Engineer: The target is an endonuclease from Sedimentisphaera, possibly just one domain of it: MRNCYKNVYETVFSYWLEESGLDFEYIPQSGKTSLKRFDFLVSFPDFFAAVELKGRTVRTRRKITCSSFQNWITSADRDFISKAKQEGFVPLFVFAYRLDNPFCQCEYDIDYTLSEDRFIFRAVEAEKYLQNARVRSPRWNTICLSSMAFQELAIPAAELLNRKTIT

The starting design is a 64-residue minibinder: QLTPFQQLRQEFRHELRPLRRRLRRARRRGDRSGLRRLAAEQRALAKVFLRMYKIILIAEDRQQ

Folding the sequences together gives this model.
């Protein structure tokens, strides 16, 4: 049965999950008034995760650096955390970075390629994100991690395959 | 008393705990065929759990 994914980031992440041999379920948006939950339920080797996926296009003409990975989220993006924990899932933010310039130099491992687009996935435990986040814009209700904190807390999604437990 | 989510989680944990013990024993003994079989059992259990949990989530969401 095929899922109707909301955007290219969710579609490519599902391809990556399938190619990684992971069992998962995509959670479609139910309605206008429903509390947003999370996008994926994923069975990693040693834990189950509730994944909130954040898609970002990286636009640079020369080279991908650690500052290229924008990691802001809205305050509403954290609403899934308490429910996920209550049910025994590890709440994760997964940032899907689309590199839309095929000539841009990138020293980071590419997790997936679709046509000319290269994708990088970075995972952060949602609670650790919130413990280290700062206000980015009060007007737009966004928070973020500094580049240094993101570099320390985020891991390549492929490394989740080797984790014994996150919780 | 228990919600549908809590009942499912309890059943899943009850099934998973002995399976994980057997997996650890097979790893210690270097039993590769046993590891493959037990890993397949764990994947099958996880697949059922995720599917059932998704059904509960969708049903809960429709109530709102």
């Amino acid at each position: 049965m095929r899922n109707c994914y909301k955007n290219v980031y969710e579609t490519v992440f599902s391809y990556w999950l399938e190619e990684s041999g992971l069992d998962f379920e995509y959670i479609p948006q139910s309605g206008k008034t429903s509390l947003k939950r999370f996008d994926f339920l994923v069975s990693f080797p040693d834990f189950f995760a509730a994944v909130e996926l954040k898609g970002r296009t990286v636009r640079t003409r020369r080279k991908i650096t650690c500052s290229s990975f924008q990691n802001w989220i809205t305050s509403a993006d954290r609403d899934f955390i308490s429910k996920a924990k209550q049910e025994g899932f590890v709440p994760l933010f997964v940032f899907a970075y689309r590199l839309d310039n095929p000539f841009c130099q990138c020293e980071y491992d590419i997790d997936y390629t679709l046509s000319e687009d290269r994708f990088i996935f970075r995972a952060v435990e949602a609670e650790k994100y919130l413990q280290n986040a700062r206000v980015r814009s009060p007007r737009w209700n966004t928070i973020c991690l500094s580049s240094m904190a993101f570099q320390e807390l985020a891991i390549p999604a492929a490394e989740l395959l080797n984790r014994k437990t996150i919780t | 008393q228990l919600t549908p989510f809590q009942q499912l989680r309890q059943e899943f944990r009850h099934e998973l705990r002995p399976l994980r013990r057997r997996l650890r024993r097979a790893r210690r003994r270097g039993d590769r065929s046993g590891l493959r079989r037990l890993a397949a059992e764990q994947r099958a259990l996880a697949k059922v759990f995720l599917r059932m949990y998704k059904i509960i989530l969708i049903a809960e969401d429709r109530q709102q």

Analyst: All structures and binding changes here are computed predictions, not measurements.

Engineer: The first round is R20E. The binder's R20, on helix 1, only grazes target D46 and F47. Is predicted binding increased, decreased or unchanged?

Analyst: Essentially unchanged, so the starting design remains the running best. E20 makes no lasting target contact, and the arginine apparently contributes little in this design.

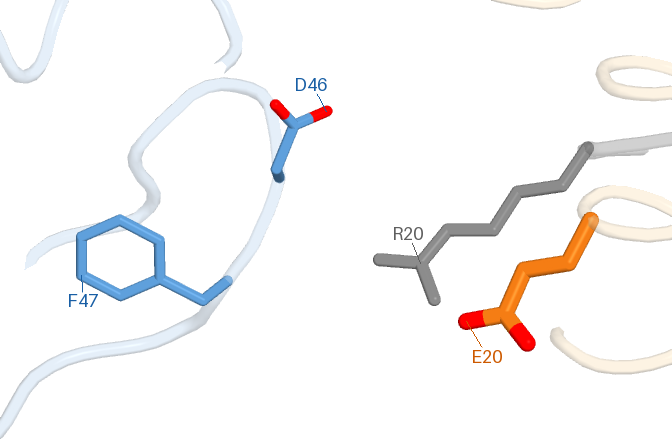
R20E beside target D46 and F47, with the old side chain gray, the new one orange and target residues blue. Each close-up shows one of several predicted models, with close polar atoms joined by dashes; the text goes by what most predictions agree on, which may be fewer bonds.

Engineer: Next is A46Q/F49Y/L50A, on helix 2. All three original residues pack against target F48. F49 also touches target F89, and L50 touches target D23, F24, S43 and F89. A better or a worse binder?

Analyst: A far better one, as predicted, and the new running best. Q46 keeps target F48 and hydrogen-bonds to the backbone of F44. Y49 retains both aromatic partners, while A50 rests on target L41. The binder's R9 gains a salt bridge to target E87, though its E60 loses one to K83. A smaller residue at 50 may let the helix settle while glutamine anchors it, but no substitution can be credited separately.

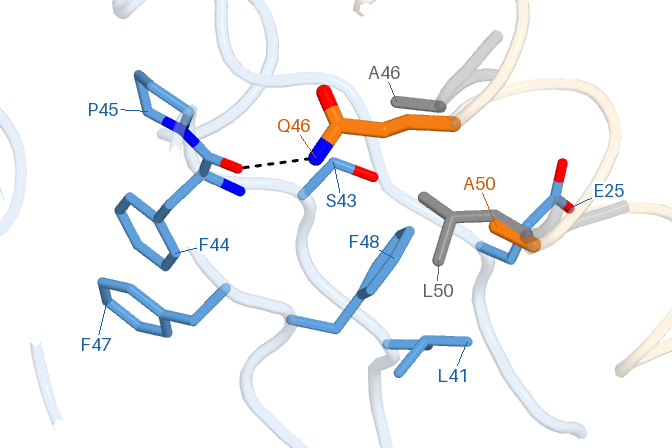
L50A and A46Q among target E25, L41, F44 and F48.

Engineer: Building on that, take R20G/A59E/Q64N. R20 now hydrogen-bonds to the backbone of target P45, A59 has no steady partner, and the terminal Q64 brushes target T33. Help, hindrance or neither?

Analyst: A large predicted hindrance, with no reliable binding pose. Glycine removes that hydrogen bond and could loosen helix 1, though the other substitutions may contribute.

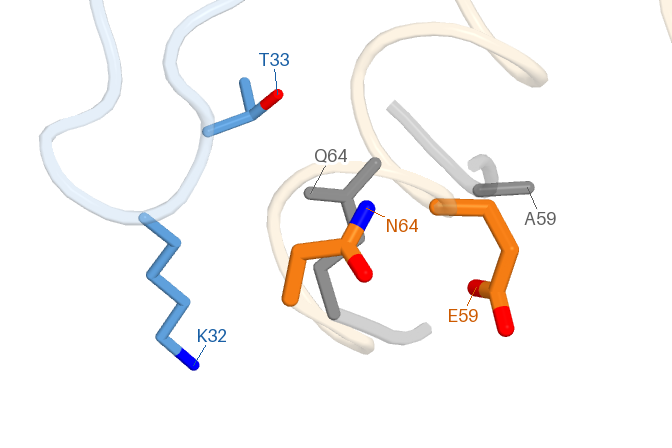
Q64N and A59E with target K32 and T33.

Engineer: What does R20K/Y53H/D61T do to affinity? Besides R20's backbone bond, it affects Y53, which sits against target F38, L41, E87 and F89, and D61, which hydrogen-bonds to target S30.

Analyst: It sharply lowers predicted affinity, and the binder cannot be placed confidently. Histidine is smaller and more polar than tyrosine and may fill that largely hydrophobic patch poorly, but the cause isn't isolated.

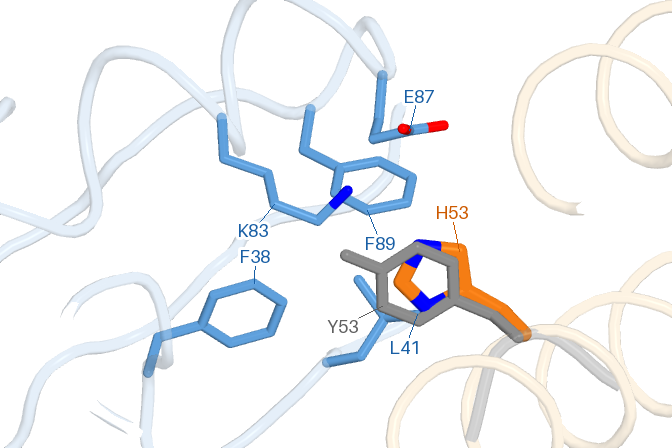
Y53H overlaid on the earlier pose, with target F38, L41, E87 and F89.

Engineer: Classify R43D/Q46K/L57K. R43 forms a salt bridge with target D23 and bonds to the G21 backbone. Q46 holds target F44 and F48, and L57 lies against target I27 and R37.

Analyst: Predicted binding is greatly decreased, with no dependable pose. Charge repulsion is a plausible reason, since aspartate would face target D23 and the lysine at 57 would approach target R37.

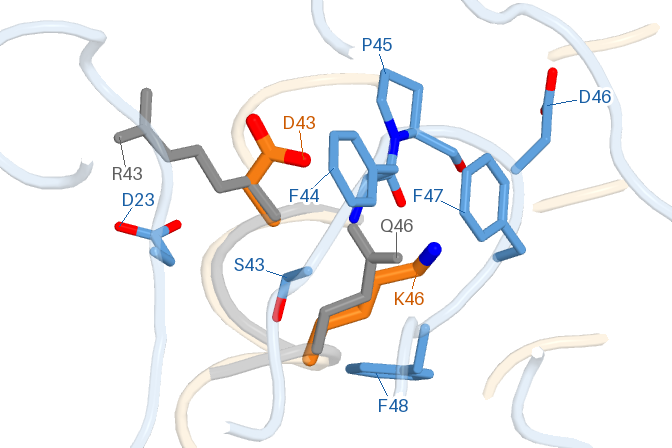
Q46K and R43D overlaid on the earlier pose, near target D23, F44 and F48.

Engineer: Is Q46N/R51I/Y53L better or worse? It changes Q46's backbone bond, R51's salt bridge to target E25 and Y53's hydrophobic packing.

Analyst: Far worse in the prediction, and the pose is uncertain. Asparagine has a shorter reach, isoleucine cannot pair with a carboxylate, and leucine lacks the ring. Any of these could matter.

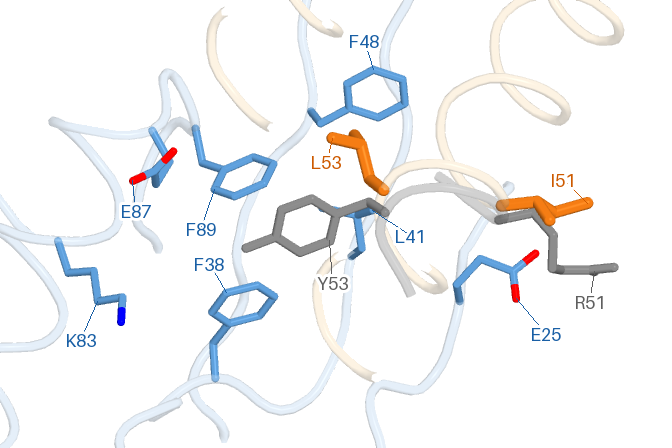
Y53L and R51I with target E25, F38, L41 and F89.

Engineer: What's your verdict on R20M alone, replacing the arginine that bonds to target P45?

Analyst: A major predicted hindrance. M20 has no steady contact, and a new salt bridge from the binder's K47 to target D23 doesn't compensate. Methionine cannot donate the hydrogen bond. R20E was tolerated in the starting design, which lacked that bond, so this position's value seems to depend on the surrounding design.

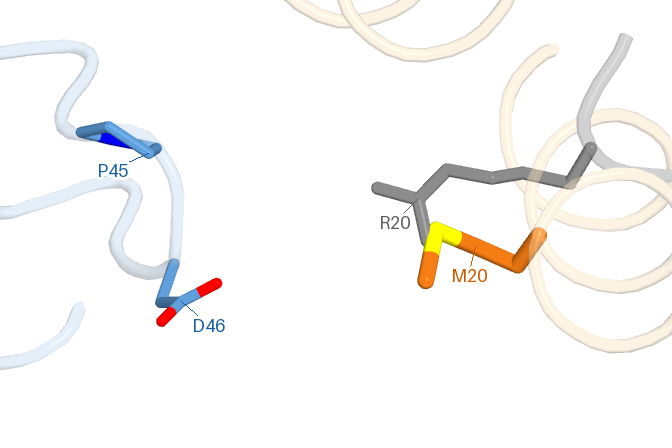
R20M near target P45 and D46.

Engineer: How does Q46P affect affinity? The glutamine bonds to the target's F44 backbone and leans on F48.

Analyst: Predicted affinity falls steeply. Proline packs against target F44, P45 and F48, but the hydrogen bond disappears, as does the one from the binder's Q42 to target P45. Proline also tends to distort helices, which may add to the cost.

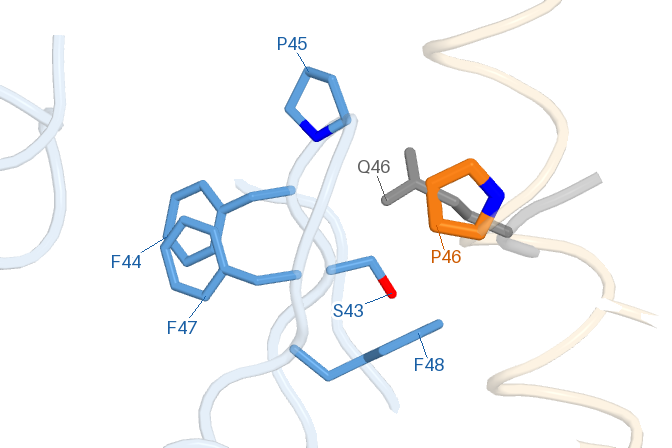
Q46P against target F44, P45 and F48.

Engineer: Now Q42L. Q42, on helix 2, hydrogen-bonds to the backbone of target P45. Increased, decreased or unchanged?

Analyst: Strongly decreased, by prediction. Leucine finds no lasting contact. This stretch of target backbone seems to need a polar partner, and a hydrocarbon of similar size cannot stand in.

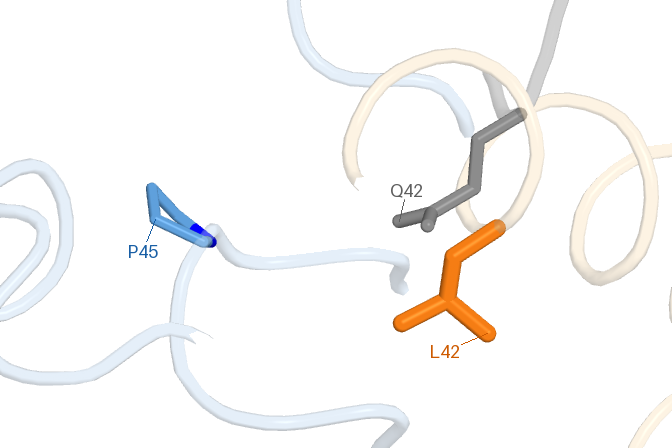
Q42L beside target P45.

Engineer: Does F5Y/R9M/R51Q make a better or worse binder? On helix 1, F5 packs against target K83 and E87, and R9 pairs with E87. R51 pairs with target E25.

Analyst: A much worse one, computationally. The pose shifts, putting Y5 against target E87 and F89 and M9 against F48. Q51 keeps a hydrogen bond to target E25, but the binder's Q46, Y49 and Y53 each lose aromatic packing. Removing the salt bridges may let the helices slide.

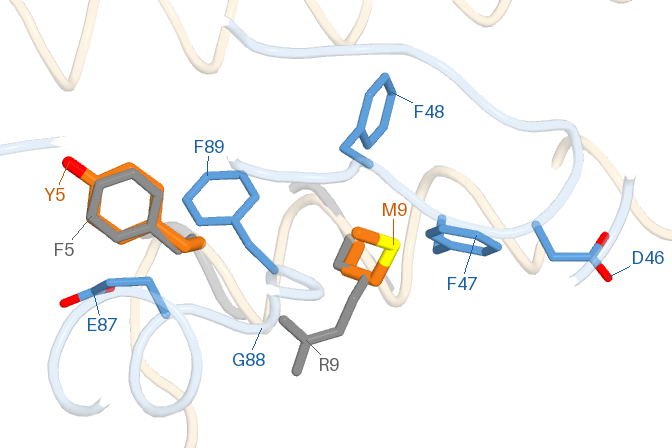
R9M and F5Y near target F48, E87 and F89, with the old binder overlaid on the new pose.

Engineer: Help, hindrance or neither for R9N/Y49F/Q64N? R9 pairs with target E87, Y49 lies on target F48 and F89, and Q64 skims target T33.

Analyst: A severe predicted hindrance, leaving no trustworthy pose. Asparagine lacks arginine's charge and length, a possible cause. This round cannot tell us whether Y49's hydroxyl matters.

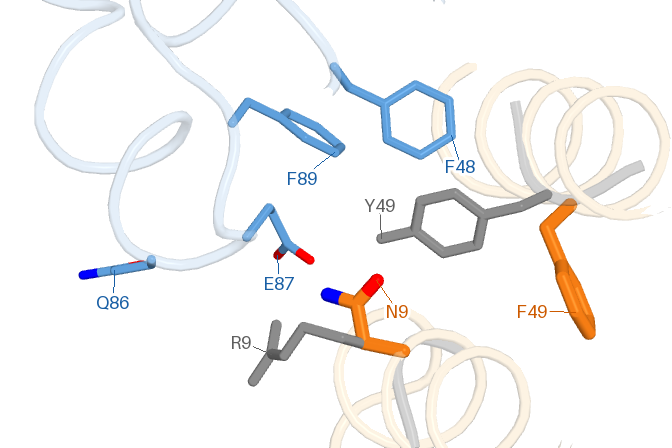
R9N and Y49F overlaid on the earlier pose, with target F48, E87 and F89.

Engineer: What does L57I do to affinity? The leucine, late in helix 2, touches target I27 and R37.

Analyst: It raises predicted affinity, and this becomes the running best. I57 packs against target R37 and no longer I27. Its different branching may fit better there, but the contacts don't really explain the gain.

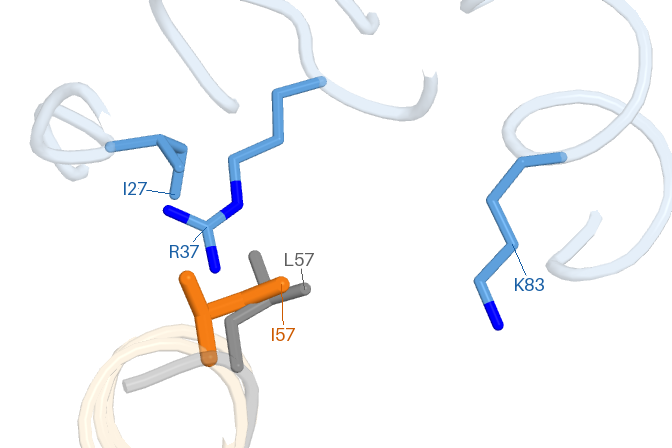
L57I with target I27, R37 and K83.

Engineer: With I57 carried forward, classify R9H/R27E/Y53F. R9 now bonds to the target's Q86 backbone and packs on E87. R27 has no steady partner, and Y53 still meets target F38, L41, E87 and F89.

Analyst: Predicted binding is decreased. H9 bonds to the backbone of target E87 and G88, and E27 stays unengaged. F53 keeps target L41 and F89 but trades F38 and E87 for F48. The binder's Q42 loses its backbone bond, so helix 2 may be seated less well.

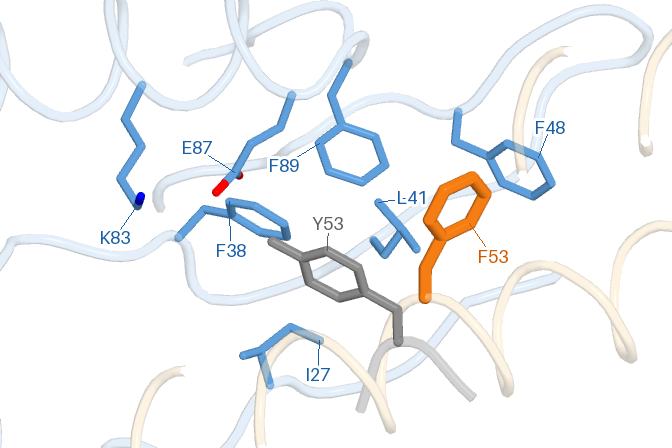
Y53F among target F38, L41, F48, E87 and F89.

Engineer: Better or worse with R20G/D61L/Q64R? R20 now just brushes target P45 and D46. D61 touches target S30 and forms a salt bridge with R37, while Q64 rests on target K32.

Analyst: Predicted to be far worse, without a credible pose. Removing an acid and adding arginine beside a positively charged target loop probably hurts, and glycine may weaken helix 1.

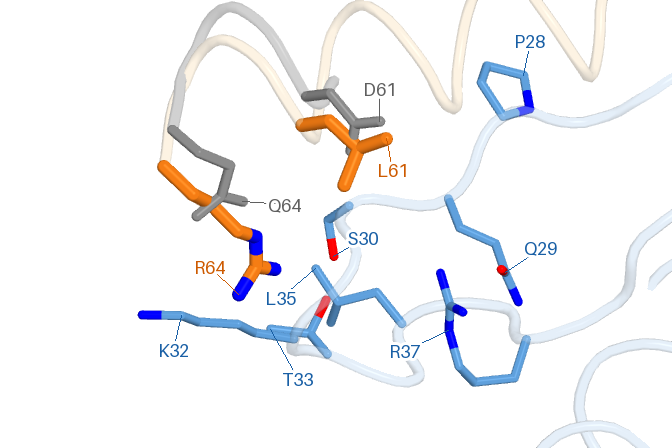
D61L and Q64R near target S30, K32 and R37.

Engineer: Your verdict on F5Y/A50E/E60M? F5 sits on target K83 and E87. A50 lightly touches target E25, L41 and F48, and E60 grazes target R37.

Analyst: A large hindrance in the prediction. The binder adopts a different pose, with Y5 on target F89, E50 on P28 and M60 unengaged. Glutamate may be too bulky for the original spot and repelled by target E25, though it isn't tested alone.

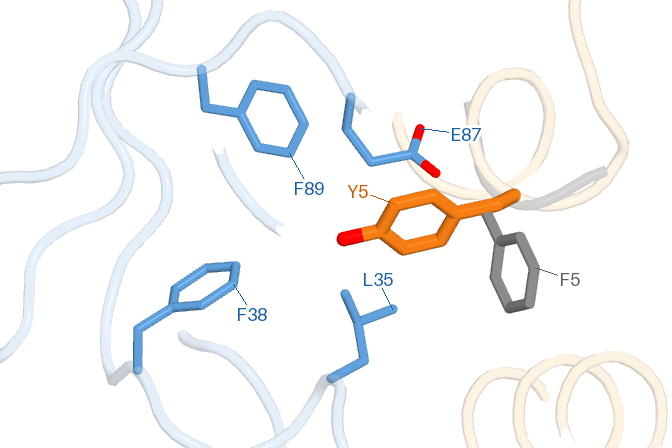
F5Y with target F38, E87 and F89, the old binder overlaid on the new pose.

Engineer: What happens to affinity with R17A/G34L/Y53F? Neither R17 nor G34 holds a target contact, and Y53 occupies its usual patch.

Analyst: Predicted affinity drops a long way. A17 and L34 make no steady contacts, and F53 again moves toward target F48. The binder's Y49 loses target F48 and F89, and its K54 loses a hydrogen bond to target N3. The ring's move may disturb its neighbors.

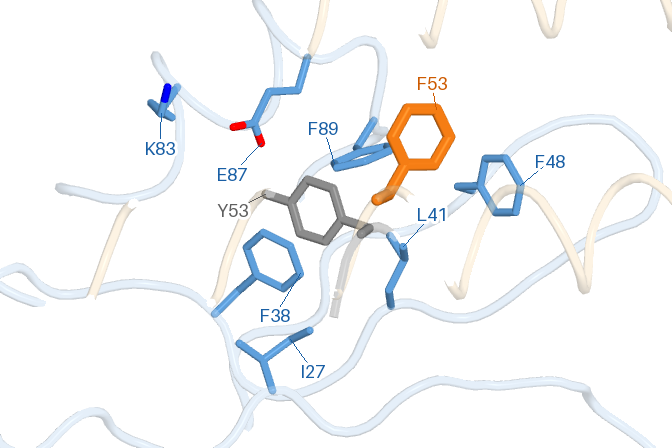
Y53F with target F38, L41, F48 and F89.

Engineer: Classify F12Y/Q42H/E60A. F12, on helix 1, packs against target F48, Q42 bonds to target P45, and E60 lies at the edge of target R37.

Analyst: Predicted binding is heavily decreased, and no pose is convincing. Histidine may miss glutamine's backbone bond, or the added hydroxyl at 12 may suit the hydrophobic contact poorly.

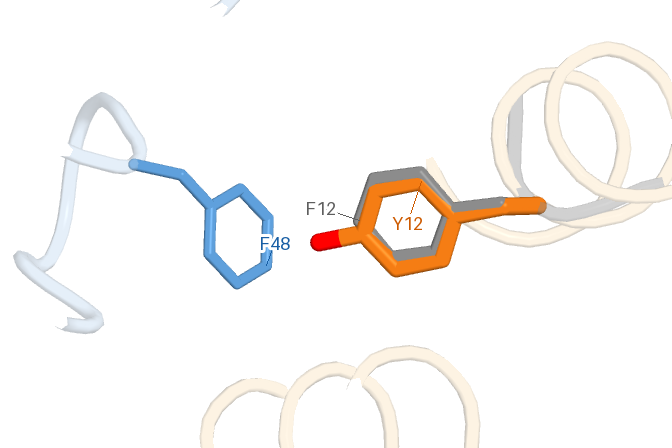
F12Y overlaid on the earlier pose, beside target F48.

Engineer: Is Y53F by itself better or worse? It takes only the hydroxyl from the residue touching target F38, L41, E87 and F89.

Analyst: Far worse, as modelled. The ring leaves target F38 and E87 for F48, and the binder's Y49 loses target F89. The hydroxyl seems to keep the ring in position, although no specific hydrogen bond shows how. This substitution alone could account for the earlier losses involving it, though the contacts don't explain why R9H/R27E/Y53F suffers less.

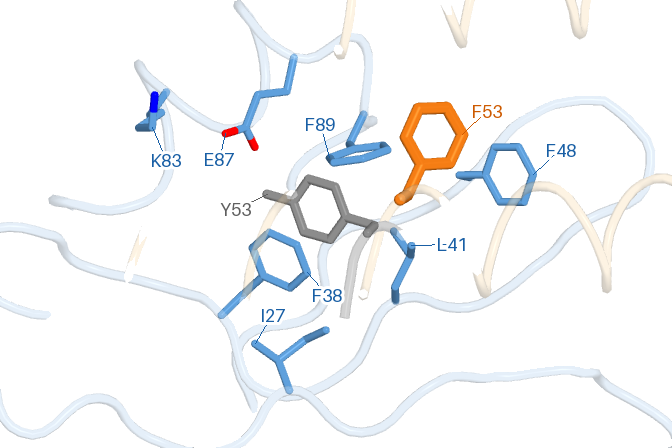
Y53F alone, among target F38, L41, F48, E87 and F89.

Engineer: Help, hindrance or neither for F5Y/Y53N/E60N? F5 packs on target K83 and E87, Y53 sits in that same patch, and E60 brushes target R37.

Analyst: A large predicted hindrance, with no well-defined pose. Asparagine offers polarity without the ring's bulk, consistent with position 53 needing both, though the other substitutions could share the blame.

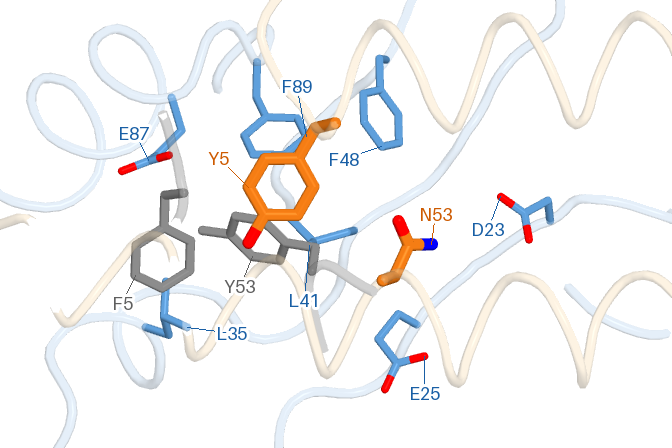
Y53N and F5Y near target L41, F48, E87 and F89.

Engineer: Which design comes out best overall?

Analyst: The one carrying A46Q/F49Y/L50A/L57I, which has a confidently modelled interface and far better predicted binding than the start: QLTPFQQLRQEFRHELRPLRRRLRRARRRGDRSGLRRLAAEQRALQKVYARMYKIIIIAEDRQQ

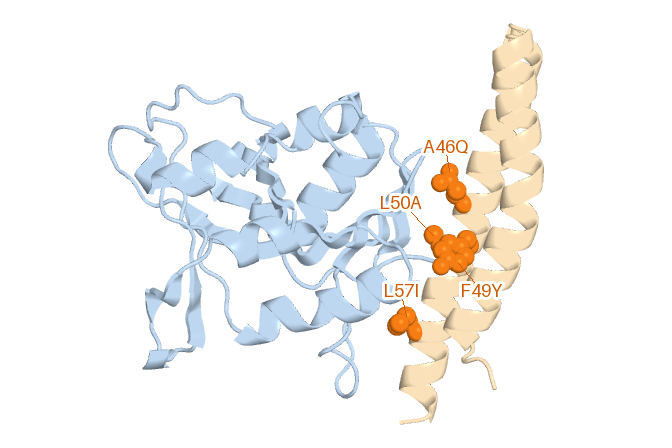
The final complex, with the target pale blue, the binder pale orange and side chains that differ from the start as orange spheres.

Engineer: So what does this target want from a binder?

Analyst: The predictions favor an aromatic center with polar anchors around it. The binder's F12, Y49 and Y53 cover the target patch formed by F38, L41, F48 and F89, and position 53 prefers tyrosine even over phenylalanine. Glutamines at 42 and 46 donate hydrogen bonds to the target backbone at P45 and F44. The best design also has a small alanine at 50, never tested alone, and isoleucine at 57 against target R37.

Around that center, the predictions favor complementary charges, mostly on evidence from combined substitutions. The binder's R43 pairs with target D23, its R51 and K54 with target E25, and its D61 with target R37, while its F5 and R9 sit against target E87. Arginine at 20 is worth keeping wherever it can reach the target backbone.

They argue against leucine at 42, proline at 46 and losing the hydroxyl at 53. More tentatively, avoid glycine at 20, a bulky acid at 50 and any charge that faces a like charge on the target.